Student: The target is an ABM domain-containing protein from the Terrabacteria group, with this sequence: MLHVRFQRVRPDKVERLRAWMTELAGRADEVRETFAQEGVHAEKAWLIHTADGVVLAYALIVDDIDAAFAAHRASTLPIDHEHAAVMQEIDGGPLDVEQIWEMLAKE

The starting minibinder is: SVTTFAFRKEDEGMYNVARQIIEFAGDAAVRRLRREGLEEEAEEAARRYRELVSRLEEQRRSAGDDDVVRAVIVD

Predicted complex (target, then binder):
């Protein structure tokens, strides 16, 4: 399934987030290990520069998003603890996003 | 599934990400279908996701300066 999330990024923490993403790119084996635990098949992320601030968007191709969140919370992998700490550090609050329509093309 | 979000036309960053999310989802769908040996279905999925991008671009081009552009994402 596709899962998409948005959150604001604190303006003074954007470079912290960029540095973390660069570090993740150098730790691919650890990323693959946590993806396997979470049932994540792919992830892509963007920084969106808007008139009202910077937004982090990310998309996951995942088997079950609730199971993935549970696995992340239960993880003993250092990379997952580091990731959680970075996400908390950079968090600028929720983005008001409204889903107004959904239809499954195959079901 | 289809997810819709709205943004002002002048928010180029939001449009670019909405388009890239559609492309990401389409690429994932095509890869899955090819792994299952369903090549004709994979080609149809690729065409459908390209059409979604085209509809998003049409909405952006036809919107006025203060209009809201809606992105539709299909799973």
């Amino acid at each position: 399934m596709l899962h998409v999330r948005f959150q604001r990024v604190r303006p003074d923490k954007v470079e912290r987030l960029r540095a973390w993403m660069t570090e993740l790119a150098g730790r691919a084996d650890e990323v693959r290990e946590t993806f396997a635990q979470e049932g994540v098949h792919a992830e892509k992320a963007w920084l969106i520069h808007t008139a009202d601030g910077v937004v982090l968007a990310y998309a996951l191709i995942v088997d079950d998003i609730d199971a993935a969140f549970a696995a992340h919370r239960a993880s003993t992998l250092p990379i997952d603890h580091e990731h959680a700490a970075v996400m908390q550090e950079i968090d600028g609050g929720p983005l008001d996003v409204e889903q107004i329509w959904e239809m499954l093309a195959k079901e | 599934s289809v997810t819709t979000f709205a943004f002002r036309k002048e928010d180029e960053g939001m449009y670019n990400v909405a388009r890239q999310i559609i492309e990401f989802a389409g690429d994932a769908a095509v890869r899955r279908l090819r792994r299952e040996g369903l090549e004709e279905e994979a080609e149809e999925a690729a065409r459908r996701y390209r059409e979604l991008v085209s509809r998003l671009e049409e909405q952006r081009r036809s919107a006025g300066d203060d209009d809201v552009v809606r992105a539709v994402i299909v799973d």

Where do they meet?

Tutor: The binder's first helix lies across target strands bearing L2, V4, W46, I48, A59 and I61, with the binder's two strands alongside. All structures and binding effects here are computational estimates, which only experiments could confirm. Each design is compared with the template, the best design so far.

Student: What does A6->P do in the binder's first strand?

Tutor: Predicted binding is unchanged. Neither alanine nor proline holds a steady target contact here, and a few contacts elsewhere fade without a clear cost. The template keeps A6.

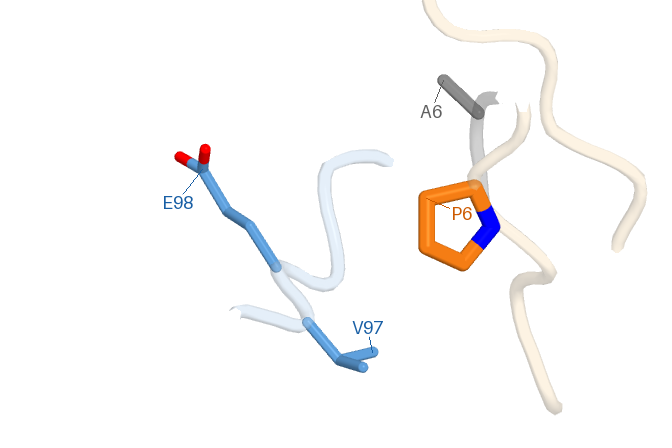
Binder A6->P near target V97 and E98, with the old side chain gray, the new one orange and target residues blue. Only one of the repeated predictions is pictured each time, with dashes for its possible hydrogen bonds; the text goes by what most predictions agree on, which may be fewer bonds.

Student: And F5->P/R8->Y/I21->F?

Tutor: Predicted binding is weaker, with no reliable placement of the binder. In the template, F5 touches target F6, R8 forms a salt bridge with target D52, and I21 rests against target V4 and W46. Proline may disturb the strand, tyrosine lacks the charge and phenylalanine may crowd the helix face, but these effects cannot be separated.

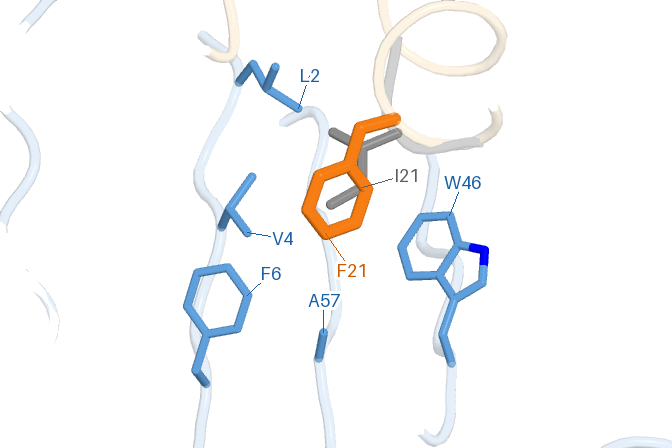
Binder I21->F beside target L2, V4, F6, W46 and A57.

Student: What about M14->F, in the first helix?

Tutor: Predicted binding is improved. Methionine reaches target I48 and T50; phenylalanine keeps both and adds target F6, V55 and L95. The broad ring probably fills this mostly hydrophobic pocket more completely. This becomes the template.

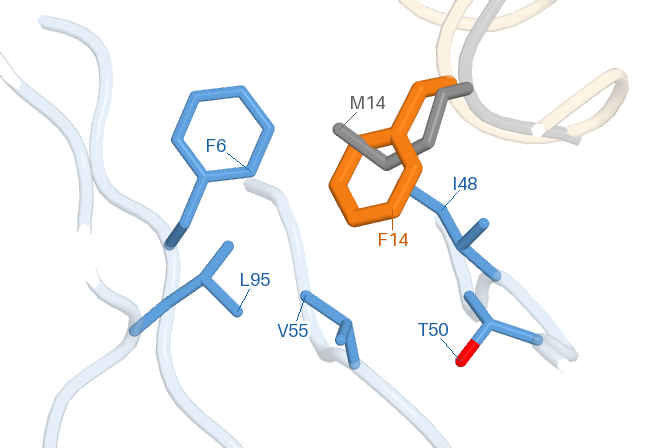
Binder M14->F among target F6, I48, T50, V55 and L95.

Student: How does F14->Y/I21->Q fare?

Tutor: It is expected to hurt badly, and no dependable complex emerges. Both substitutions put polar groups into greasy surroundings: a hydroxyl near target V55 and L95, and an amide near target V4 and W46. Burying either without a hydrogen-bond partner could be costly.

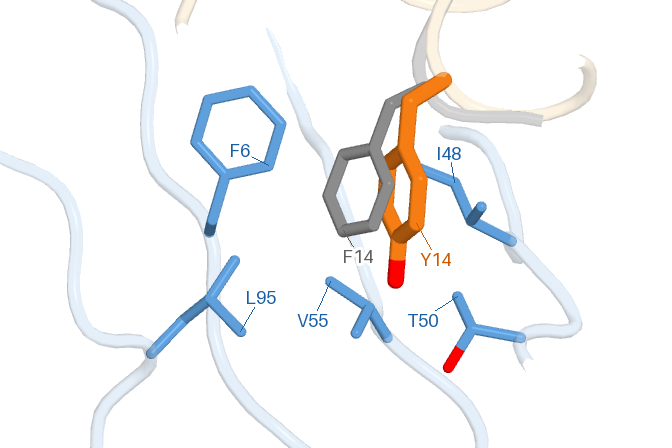
Binder F14->Y laid onto the earlier design's pose, with target F6, I48, T50, V55 and L95.

Student: What happens with V2->A/F5->M/R8->L?

Tutor: Predicted binding is reduced. Binder position 2 only grazes the target's C-terminal stretch before and after, position 5 has no steady partner either way, and leucine loses R8's faint contact with target D52. Such small contact changes do not explain the result well.

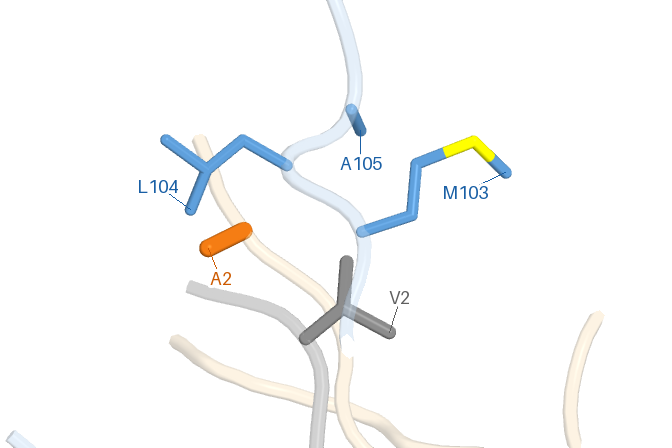
Binder V2->A, with the old binder laid onto the new pose, near target M103, L104 and A105.

Student: And I21->V/F24->I/D75->Q?

Tutor: The modelled interaction gets much weaker, and the binder's position becomes uncertain. The template's F24 spreads over target L2, A42, E43, K44 and A59 through I61, while D75 hydrogen-bonds to the backbone of target L2. Shrinking both I21 and F24 plausibly leaves gaps, though the terminal substitution may contribute.

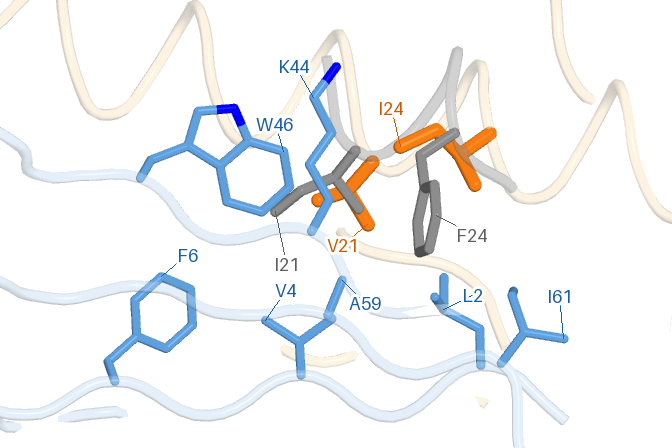
Binder F24->I and I21->V against target L2, V4, F6, K44, W46, A59 and I61.

Student: What of G13->F/F24->W/I73->L?

Tutor: This is predicted to diminish binding sharply, leaving no trustworthy pose. In the template, G13 skims target I48, I73 touches target L2, and F24 covers its broad patch. Larger rings at 13 or 24 might not fit, and leucine changes the shape offered to target L2.

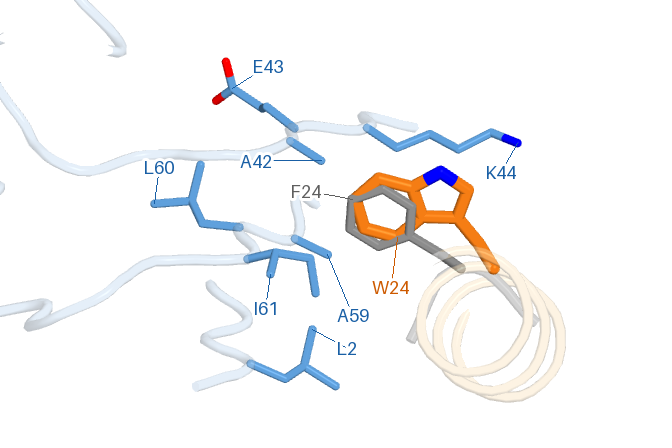
Binder F24->W beside target L2, A42, E43, K44, A59, L60 and I61.

Student: How about T4->V/F5->I/A6->P, all in the first strand?

Tutor: Predicted binding is stronger. None of the three old residues has a steady contact in the template. Now the binder settles differently, with I5 against target F6 and P6 against target V97, while its V4 has no steady partner. Valine and isoleucine suit strands, which may help, but credit belongs to the set. All three carry forward.

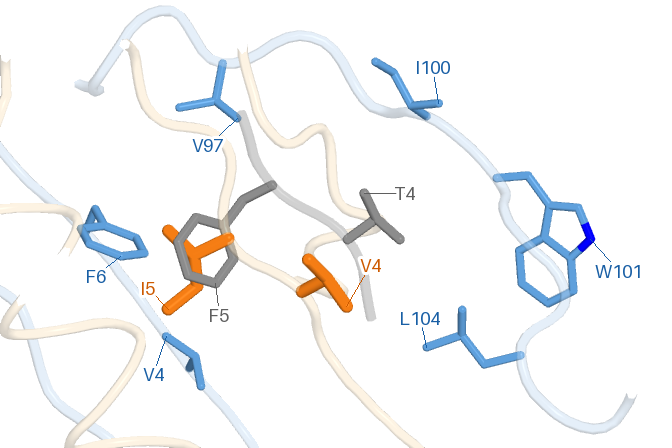
Binder F5->I and T4->V near target V4, F6, V97, I100, W101 and L104.

Student: What does A25->Q/A28->G do?

Tutor: It is expected to hurt greatly, and the binder finds no convincing position. The template's A25 touches target L2, and A28 touches target I61. Glutamine may be too long and polar for that spot, while glycine removes a contacting methyl group and tends to loosen helices.

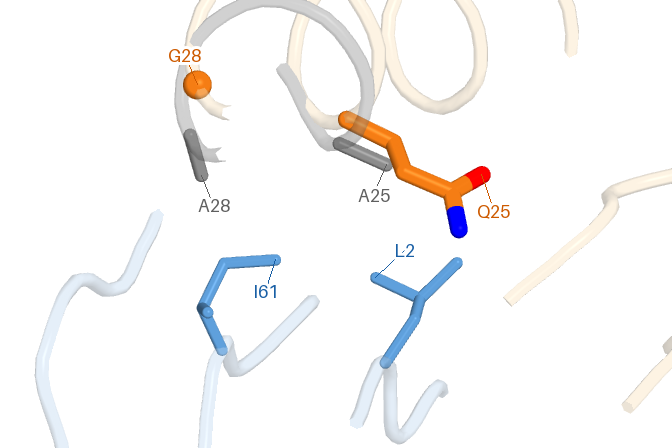
Binder A25->Q and A28->G opposite target L2 and I61.

Student: And F14->W/F24->A/V72->S?

Tutor: Predicted binding is far weaker, with no reliable complex to inspect. Tryptophan could overfill the pocket by target F6 and V55, and alanine gives up the ring that covers target A59 and I61. Binder V72 has no steady target contact, though serine might affect the fold.

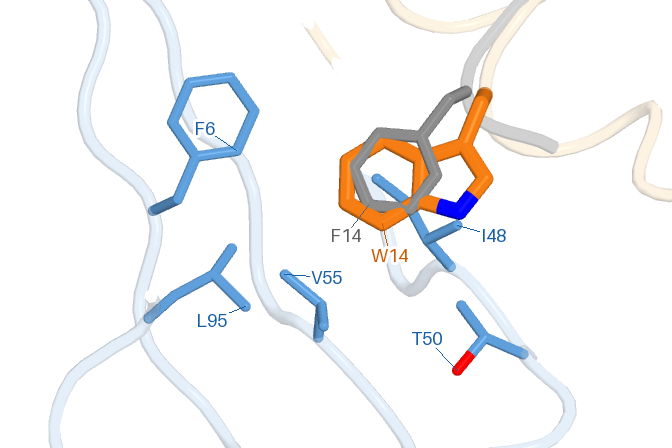
Binder F14->W among target F6, I48, T50, V55 and L95.

Student: What about I5->F/E43->R/R55->L?

Tutor: The modelled interaction gets weaker. Phenylalanine loses the contact I5 makes with target F6, which may account for it. Binder positions 43 and 55, in the second helix, have no steady target contact before or after.

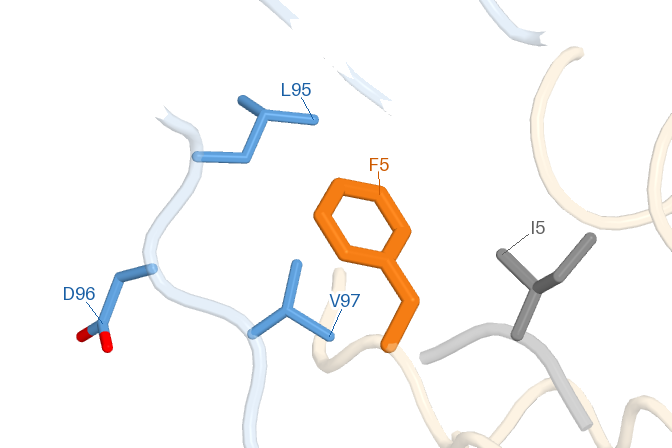
Binder I5->F, with the old binder laid onto the new pose, near target L95, D96 and V97.

Student: And I5->F/F14->L/R55->L?

Tutor: Predicted binding is greatly reduced, and the pose is unreliable. Two substitutions are shared with the previous design, so the steeper fall casts suspicion on F14->L, although E43->R is also absent. Leucine is hydrophobic but may not span the pocket from target I48 to L95.

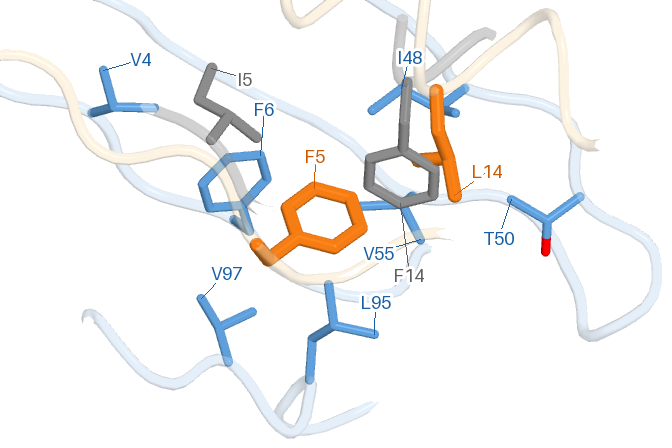
Binder F14->L and I5->F near target V4, F6, I48, T50, V55, L95 and V97.

Student: How does P6->V/A28->I turn out?

Tutor: It is predicted to boost binding. Binder I28 keeps alanine's contact with target I61 and also reaches target A42, while binder R32 now meets target H41. Valine gives up proline's contact with target V97, and binder F24 loses target L2. Extra hydrophobic coverage at 28 is a plausible cause, though valine may also suit the strand. Both join the template.

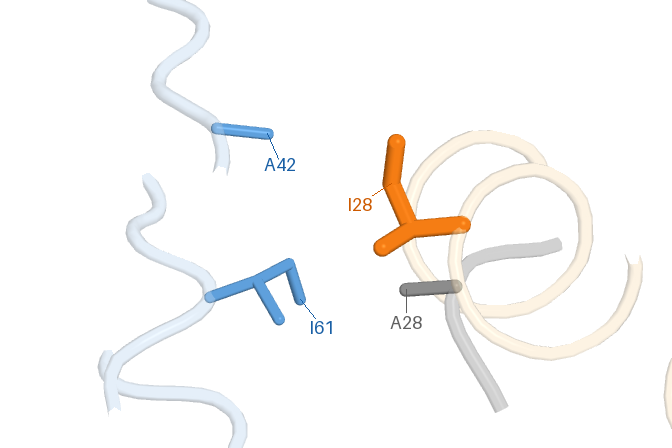
Binder A28->I beside target A42 and I61.

Student: What happens with T3->V/F14->A/E43->R?

Tutor: Predicted binding is much weaker. The template's F14 contacts target F6, I48, V55 and L95, whereas alanine only brushes I48. Binder position 3 adds target L2 to its contact with target V4, and position 43 still has no steady partner. The emptied pocket is the likeliest cause.

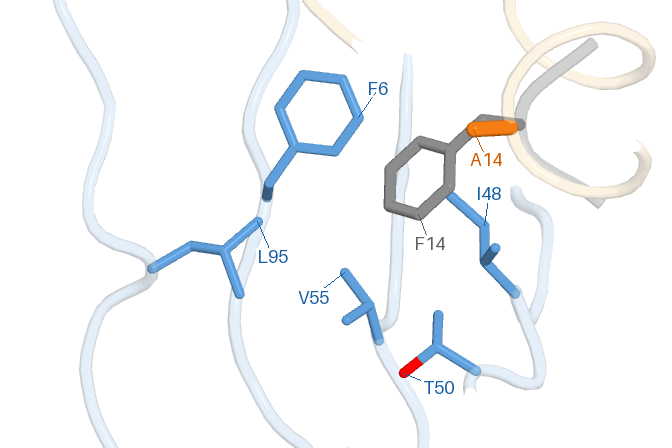
Binder F14->A among target F6, I48, T50, V55 and L95.

Student: And Q20->E alone?

Tutor: Predicted binding is about the same. Glutamine and glutamate both lie against target W46 and hydrogen-bond to it. They are similar in shape, and either can accept a hydrogen bond from the indole NH. The template keeps Q20.

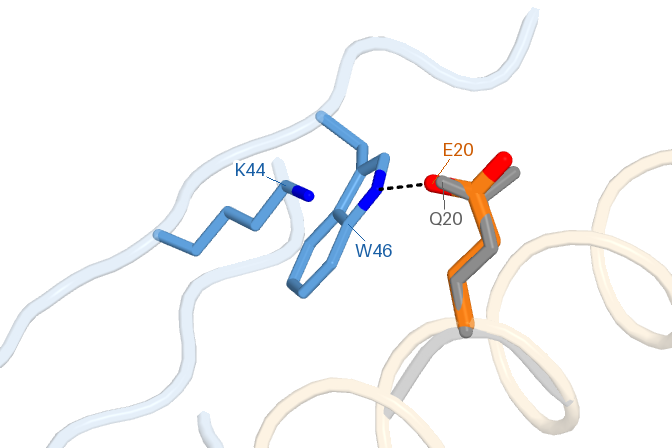
Binder Q20->E beside target K44 and W46.

Student: What about Q20->E/G64->E?

Tutor: This is expected to hurt. E20 keeps its hold on target W46, and binder loop position 64 has no steady target contact either way. Yet the binder moves, gaining contacts with target I100, D52 and T50 while I73 and D75 lose their hold on target L2. Since Q20->E alone is neutral, G64->E is implicated, perhaps because the loop needs glycine's flexibility.

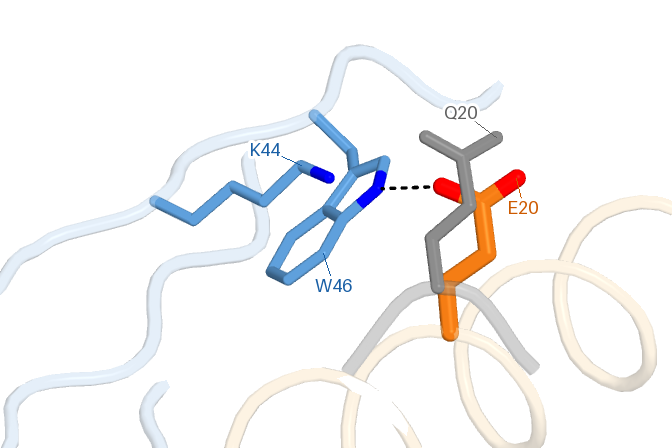
Binder Q20->E with target K44 and W46.

Student: And I5->V/V17->L/I21->A?

Tutor: The modelled interaction gets far weaker, with no credible placement. In the template, I5 meets target F6, V17 meets target W46 and I48, and I21 meets target L2, V4, W46 and A59. Trimming 5 and 21 probably leaves hydrophobic surface uncovered, and a longer side chain at 17 may not fit.

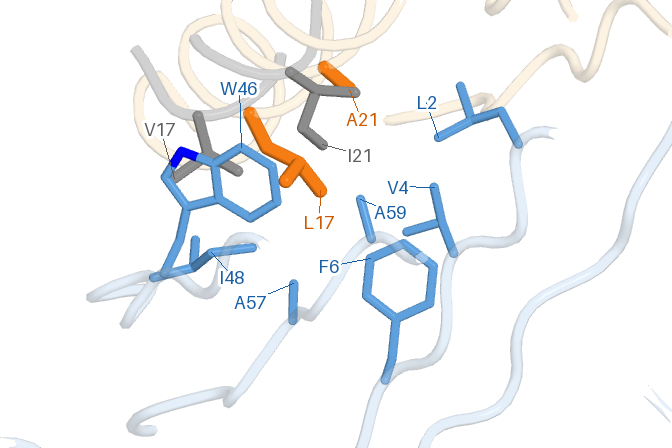
Binder V17->L and I21->A facing target L2, V4, F6, W46, I48, A57 and A59.

Student: What does I5->Q/Q20->R/F24->W do?

Tutor: It is predicted to diminish binding severely. Binder Q5 loses target F6 and only grazes target V97. R20 still lies against target W46 but loses the hydrogen bond, as arginine's side chain is a donor rather than an acceptor. W24 touches the same residues as phenylalanine, but the binder is displaced and its I28 loses target A42. Any of these could contribute.

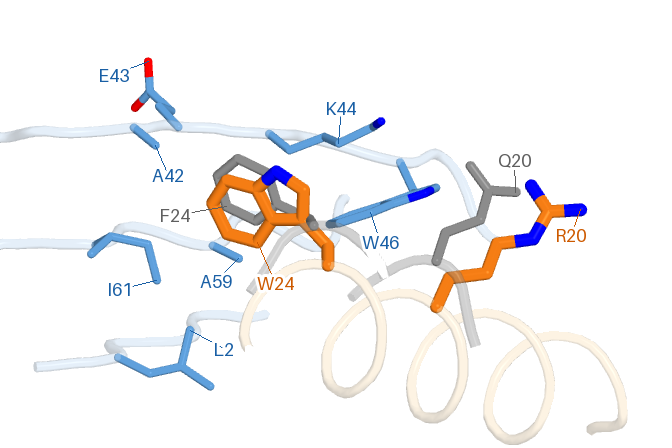
Binder F24->W and Q20->R near target L2, A42, E43, K44, W46, A59 and I61.

Student: And Q20->E/E43->R/L52->Q?

Tutor: Predicted binding is improved, and all three are kept. E20 preserves the hydrogen bond to target W46, and binder D75 gains packing against target L2. Binder positions 43 and 52 have no steady target contact before or after. With Q20->E neutral alone, the second helix may act indirectly, but the contacts do not show how.

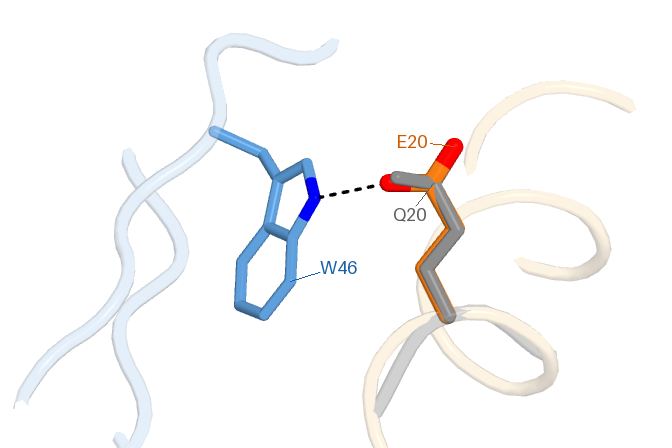
Binder Q20->E against target W46.

Student: Which design is best overall?

Tutor: That last one, with a confidently modelled interface and predicted binding far stronger than at the start. It carries T4->V/F5->I/A6->V/M14->F/Q20->E/A28->I/E43->R/L52->Q, and its sequence is: SVTVIVFRKEDEGFYNVAREIIEFAGDIAVRRLRREGLEEEAREAARRYREQVSRLEEQRRSAGDDDVVRAVIVD

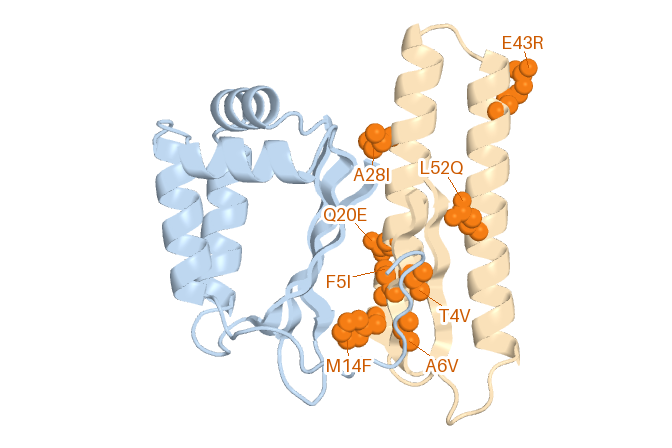
The whole final complex, with the target pale blue, the binder pale orange and side chains that differ from the start as orange spheres.

Student: So what does this target want from a binder?

Tutor: The predictions favor a helix with a well-fitted hydrophobic face. The clearest preference is phenylalanine at binder position 14, in the pocket of target F6, I48, V55 and L95. Along the same helix they favor V17 and I21 around target W46, F24 over target A59 and I61, a small residue at 25, and isoleucine at 28 against target A42 and I61. Position 20 suits glutamine or glutamate, which can hydrogen-bond to target W46. At the flanks, the best design places I5 against target F6, and I73 and D75 against target L2.

The predictions argue against shrinking or enlarging the residues at 14, 21 and 24, putting polar groups on the hydrophobic face, and replacing loop G64 with glutamate. Most of these cautions come from combined substitutions, so they are less certain for any single position.